Engineer: The target is IF-1, a bacterial translation initiation factor.

Target sequence: MPKSDVIEVEAIVKAALPNAMFRLEIETGQRKHEIIGHISGKMRRNYIRITPGDKVLVQLSPYDLTKGRIVFRQR

Starting binder: MTEADRELVRRLVAVARRAGMKTPDELQAALEEGMREGRTPLEKFFLAHETITELASSDEALRRRLLRMLYEWYKANQ

Predicted starting complex, target first:
């Protein structure tokens, strides 16, 4: 496939927050960056549980690069 | 810095100067520091994001435009 239409990154879940939101950590080399991720509607409808320590795939928002949508749990 | 990194910094700073940003030389210096050789593309991306967010914090329209340019650059060069 050609280049992705959205930027996807791997992240580690650090904490669960209200409203199906999560504090996520992205390792970018020697630094770690924190973003807030919201679980996708598909994952929510399928009752996918996200717990601290899980690896997830996150689609970054082009409007706010500190926010993303969690689309896959890589457990 | 790669040629793609230099071009991105040049373009971002040019847009900031045209928009009347008061500290475009500070923006340029900070972006160049984050683009140093030895860093991964993802590290450069997030450092540039942090730099733009901090230095263009008072001008929402400029900040959003610069972040969009950064986002498109990363997609095109990764």
């Amino acid at each position: 496939m050609p280049k992705s239409d959205v930027i996807e990154v791997e992240a580690i879940v650090k904490a669960a927050l209200p409203n199906a939101m999560f504090r996520l950590e992205i390792e970018t080399g020697q630094r770690k960056h924190e973003i807030i991720g919201h679980i996708s509607g598909k994952m929510r409808r399928n009752y996918i549980r996200i717990t601290p320590g899980d690896k997830v795939l996150v689609q970054l928002s082009p409007y706010d690069l500190t926010k993303g949508r969690i689309v896959f749990r890589q457990r | 810095m790669t040629e793609a990194d230099r071009e991105l910094v040049r373009r971002l700073v040019a847009v900031a100067r045209r928009a009347g940003m008061k500290t475009p030389d500070e923006l340029q210096a900070a972006l160049e520091e984050g683009m140093r050789e030895g860093r991964t593309p993802l590290e450069k991306f997030f450092l540039a994001h942090e730099t733009i967010t901090e230095l263009a914090s008072s001008d929402e329209a400029l900040r959003r435009r610069l972040l969009r340019m950064l986002y498109e650059w990363y997609k095109a060069n990764q």

Where does the binder sit?

Analyst: Against target strand residues including I7, V9, R31, H33 and L60, and loops spanning S4–V6, T28–Q30 and P62–L65. The structures and all effects on binding are computer predictions, not laboratory measurements.

Engineer: Each step mutates the template, the best binder so far. What about E43R/L47F/L70F? In helix 3, E43 touches target T28 and L47 target R31; helix 4's L70 grazes target L65.

Analyst: Predicted affinity falls, and the binder cannot be placed reliably. An arginine near target R31 may be repelled.

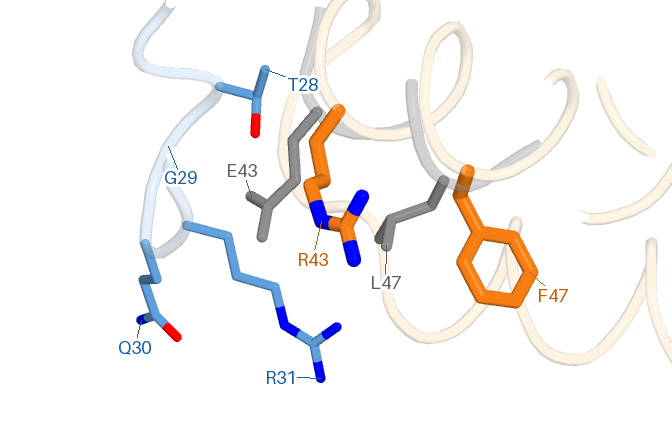
E43R/L47F near target T28–R31, with old side chains gray, new ones orange and target residues blue. Here and below, any dashes link polar atoms that lie close in one sampled model; only those that persist from model to model count as bonds in the text.

Engineer: And E43F/E50Y/R68V/L70M? E50 salt-bridges target R31 and hydrogen-bonds to H33, while R68 touches target P62.

Analyst: A large predicted loss, with no dependable pose. Removing two acids near target R31 could contribute.

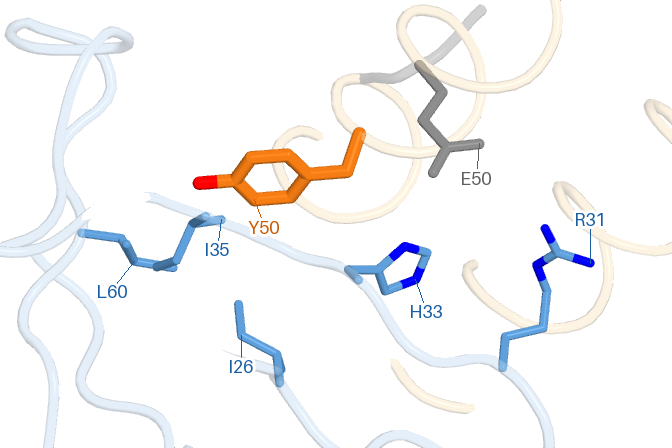
E50Y beside target R31 and H33.

Engineer: K22P/P41A/F45Y? Only F45 has steady contacts, with target I7, L60 and L65.

Analyst: The modelled interface improves greatly, making this the template. Y45 keeps target I7 and L65. Binder H49 gains a hydrogen bond to target P62's backbone, L67 reaches target Y63, and R68 pairs with target D5, though T40 and Y71 lose backbone bonds. Moving prolines may reseat the helices, but no mutation is isolated.

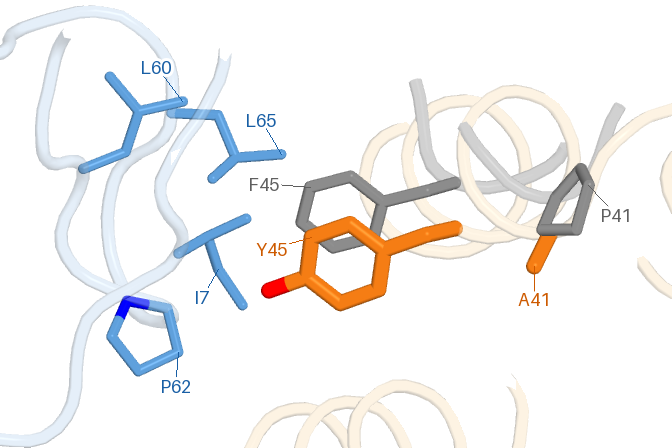
F45Y/P41A with target I7, L60, P62 and L65.

Engineer: Y45F/F46S/Y71E? F46 lies against target I26, T28, H33 and L65; Y71 covers target D5–I7 and P62, bonding to V6's backbone.

Analyst: Predicted affinity falls sharply, leaving the pose uncertain. Serine and glutamate probably cannot replace the rings' nonpolar surface.

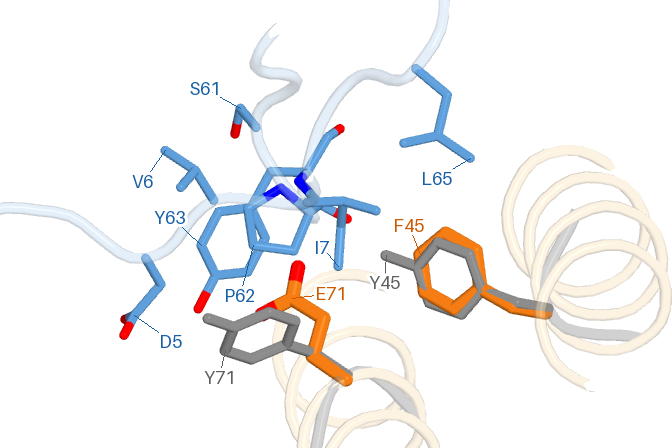
Y71E/Y45F overlaid on the template's pose, near target I7, P62 and L65.

Engineer: A14R/A29R/Y45L? The alanines sit away from the interface, and Y45 meets target I7 and L65.

Analyst: That is predicted to be neutral, so the template stays. L45 holds both contacts, suggesting a ring is dispensable in this setting.

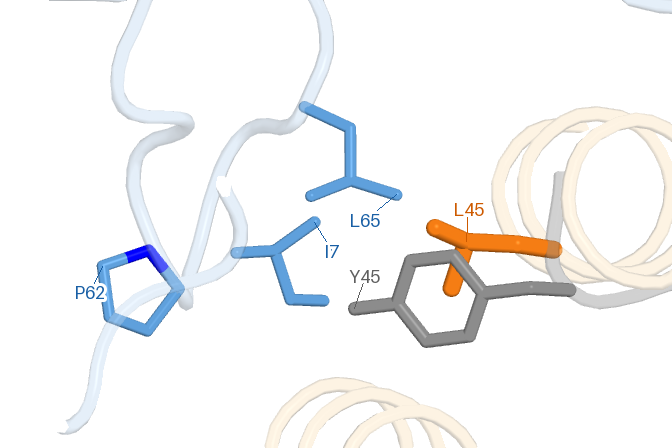
Y45L with target I7, P62 and L65.

Engineer: Y45K/F46Y/L47K/Y71L changes those three aromatics and the leucine against target R31. What follows?

Analyst: The modelled interface deteriorates severely, and no trustworthy pose emerges. Lysine likely suits neither the nonpolar patch nor the positive R31.

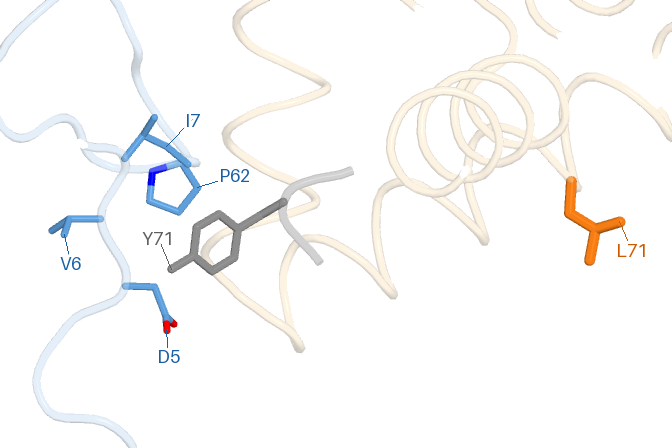
Y71L overlaid on the template's pose, beside target D5–I7 and P62.

Engineer: A4S/E33R/Y71F? Only Y71 contacts the target, including that bond to V6.

Analyst: A predicted gain, and the new template. F71 gives up the bond but spans target S4–I7 and P62, so the ring seems to matter more than the hydroxyl. Binder E37 now salt-bridges target R31, R39 meets target Q30, and T40 regains target T28's backbone. The credit could lie with any of the mutations.

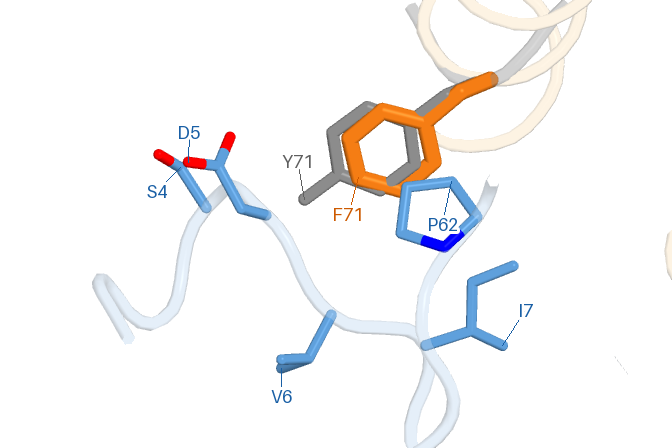
Y71F with target S4–I7 and P62.

Engineer: Q28E/F71Y/Q78R restores the hydroxyl on that ring and changes two noncontacting glutamines. Any effect?

Analyst: Predicted affinity holds steady, and the template is retained. Y71 bonds to target V6 again, perhaps only offsetting the cost of shedding water.

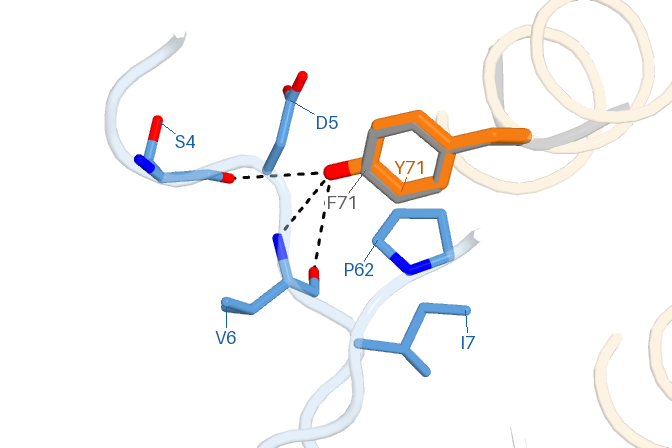
F71Y with target S4–I7 and P62.

Engineer: L8V/R39T/T51I/R63A? Loop residue R39 hydrogen-bonds to target Q30; the others have no steady contact.

Analyst: This is predicted to be beneficial and becomes the template. T39 still touches target Q30, without the bond. The contacts don't explain the gain.

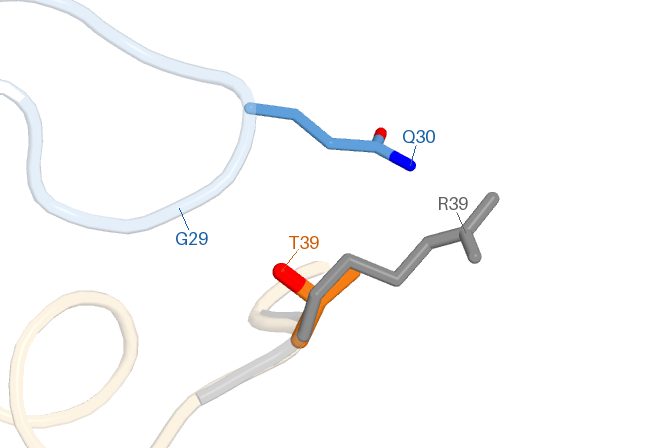
R39T beside target G29 and Q30.

Engineer: S4A/Q28E/F71Y? Of these binder residues, only F71 engages the target, at D5–I7 and P62.

Analyst: The modelled interface is about as good, so nothing carries forward. The bond to target V6 returns, again with no evident benefit.

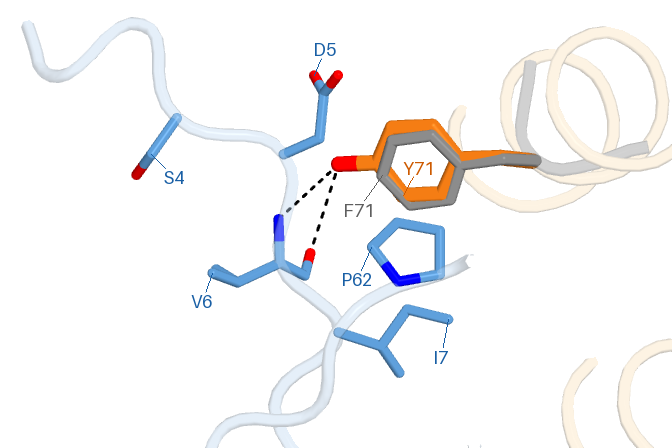
F71Y against target S4–I7 and P62.

Engineer: L42K/R68L/F71L? Besides that ring, it replaces L42, against target V9 and T28, and R68, now against target Y63.

Analyst: Predicted affinity drops steeply. K42 loses target V9, and L71 loses target D5 and V6, while L68 keeps Y63. Reduced nonpolar coverage is a plausible cause.

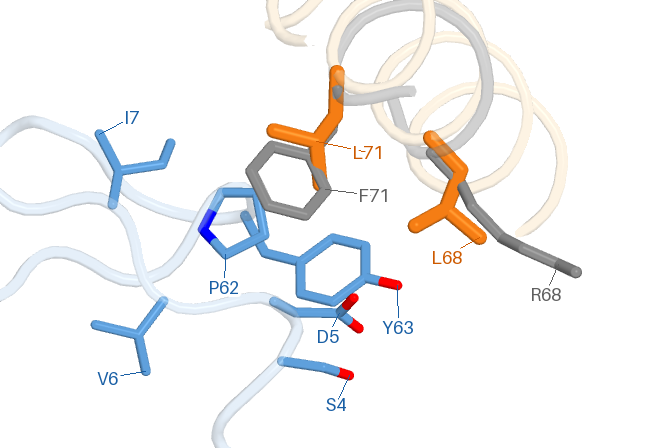
F71L/R68L near target S4–I7, P62 and Y63.

Engineer: R18K/G38A/T39R/Y45L? R18 and G38 make no steady contact, and T39 touches target Q30. Y45 now bonds to target P62's backbone besides meeting I7 and L65.

Analyst: A heavy predicted loss. L45 keeps only target L65, and binder E43 loses backbone bonds to target T28 and R31. Since Y45L was tolerated earlier, either the context matters or G38A, perhaps with T39R, distorts the loop.

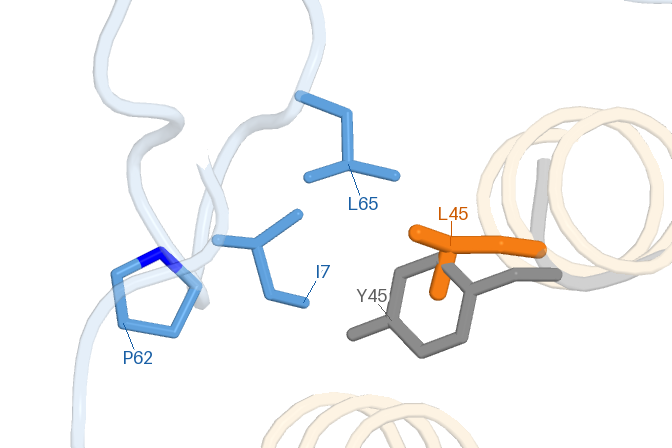
Y45L near target I7, P62 and L65.

Engineer: E37W/E43Q/Y45M/R68I? Y45 and R68 sit as before. Both glutamates salt-bridge target R31, and E43 also bonds to the backbone of target T28, Q30 and R31.

Analyst: It is predicted to be strongly deleterious. W37 has no steady partner and Q43 merely touches target T28, while M45 and I68 keep their nonpolar contacts. Losing both salt bridges probably hurts.

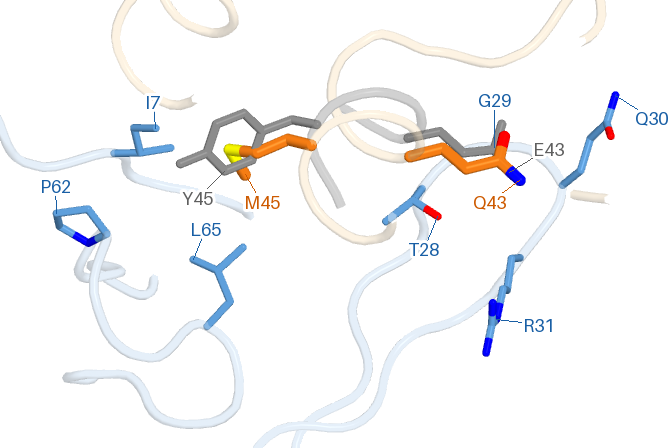
E43Q/Y45M with target T28–R31, I7 and L65.

Engineer: E37D/E43T/H49V alters those glutamates and H49, which bonds to target P62's backbone and touches L65. What happens?

Analyst: The modelled interface deteriorates markedly. D37 and T43 don't reach target R31, although binder E50 pairs with it, and V49 cannot make the P62 bond. Side-chain length may matter alongside charge.

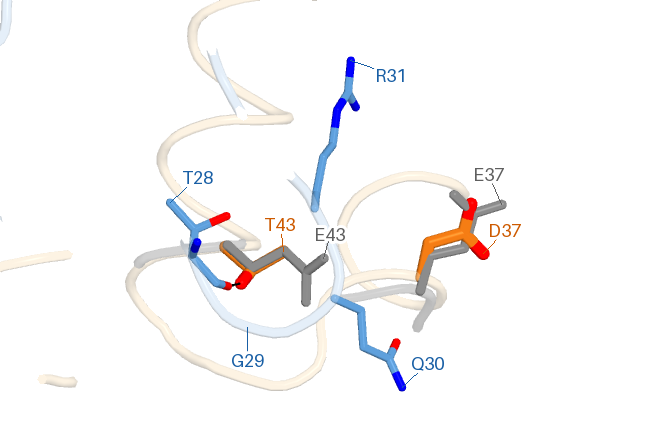
E43T/E37D beside target T28–R31.

Engineer: T39W/L42R/E43N/F71V? The first three line target V9 and the T28–R31 stretch, and F71 covers target I7.

Analyst: Predicted affinity plunges, and the placement is unreliable. Arginine beside target V9, the missing acid and the missing ring are all suspects.

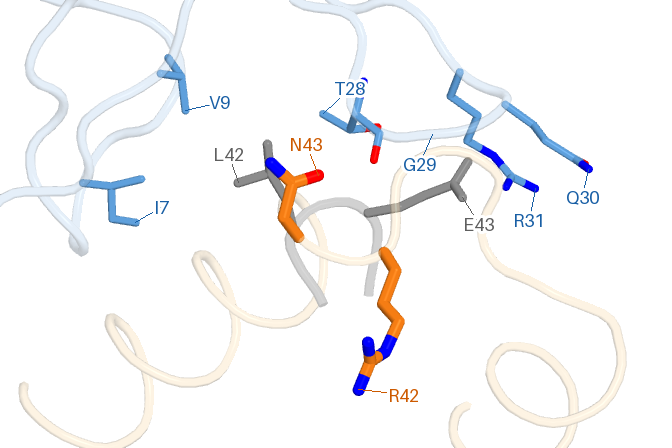
E43N/L42R overlaid on the template's pose, near target V9 and T28–R31.

Engineer: E43L/F46L/L47I/Y74F? E43 and L47 meet target R31, F46 contacts target T28, H33, L60 and L65, and Y74 touches target I7.

Analyst: Another large predicted loss, without a credible pose. Leucine cannot reproduce E43's side-chain bonds and may underfill F46's space.

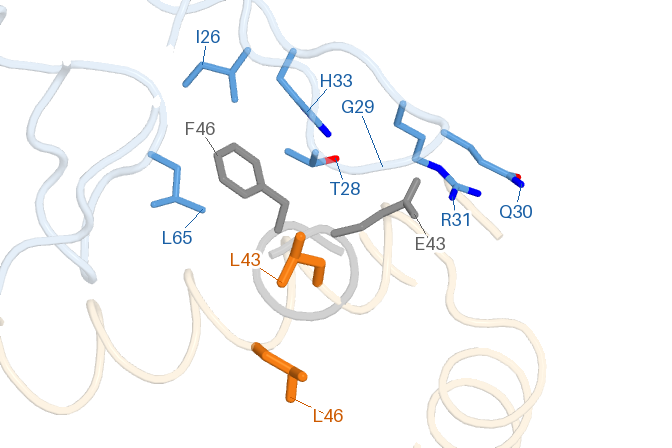
E43L/F46L overlaid on the template's pose, near target T28–R31, H33 and L65.

Engineer: L42K/F46H/R64K? L42 and F46 flank target T28, and R64 rests against target Y63.

Analyst: The set is predicted to be highly deleterious, with the pose unresolved. Polar groups probably fit poorly against target V9, L60 and L65.

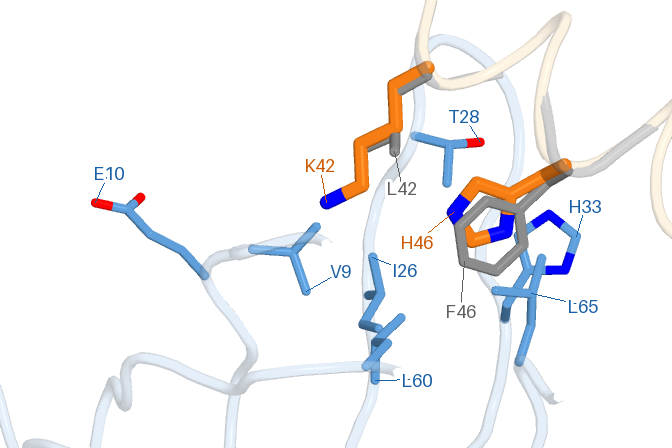
F46H/L42K overlaid on the template's pose, near target V9, H33 and L60.

Engineer: L42Y/E43Q/Y45L/R68L, at the contacts with target V9, R31, I7 and Y63, respectively?

Analyst: Predicted affinity falls a long way, and no pose is convincing. Tyrosine may crowd target V9, and glutamine lacks the charge to pair with R31.

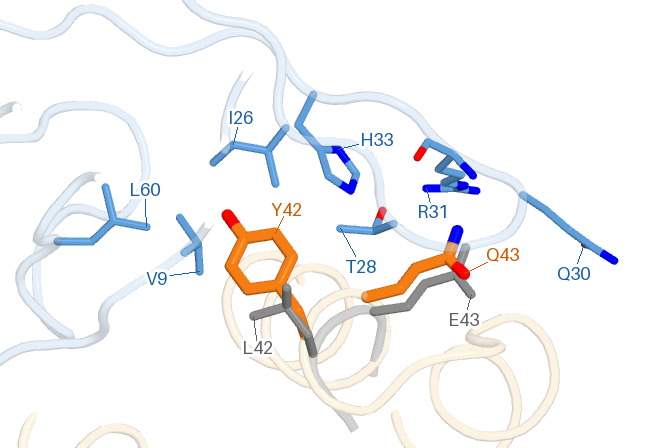
L42Y/E43Q near target V9, T28 and R31.

Engineer: E43L/R64E/F71Y, where the old residues meet target R31, Y63 and I7, respectively?

Analyst: The predicted loss is large and the pose doubtful. F71Y appeared in neutral steps, so E43L or R64E is likelier responsible.

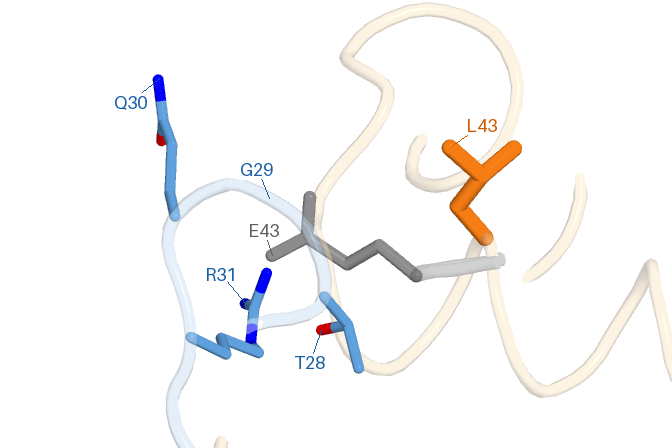
E43L overlaid on the template's pose, beside target T28–R31.

Engineer: Which design is best overall?

Analyst: The one combining K22P/P41A/F45Y, A4S/E33R/Y71F and L8V/R39T/T51I/R63A. Its modelled interface is confident and far better than the starting one.

Final binder: MTESDREVVRRLVAVARRAGMPTPDELQAALERGMREGTTALEKYFLAHEIITELASSDEALARRLLRMLFEWYKANQ

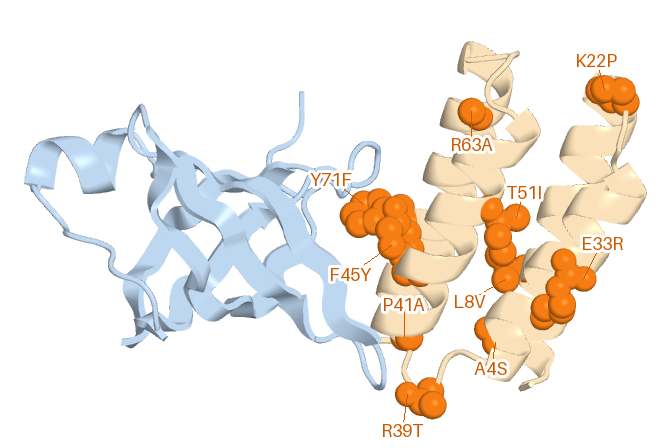
The whole final complex, with the target pale blue, the binder pale orange and side chains differing from the start as orange spheres.

Engineer: What does this target want from a binder?

Analyst: The predictions favor a nonpolar center: binder L42 against target V9, F46 against target H33, L60 and L65, and Y45 against target I7 and L65, where leucine is tolerated in only one setting. Position 71 favors phenylalanine or tyrosine over target D5–I7 and P62.

At the edges, they favor glutamates at binder positions 37 and 43 for target R31, with E43 also bonding to that loop's backbone. Binder H49 bonds to target P62's backbone, and R64, L67 and R68 lie against target Y63.

They disfavor replacing E43, putting charge at 42, and shrinking the rings at 46 or 71. Because mutations always come in groups, these preferences are inferred from recurring patterns.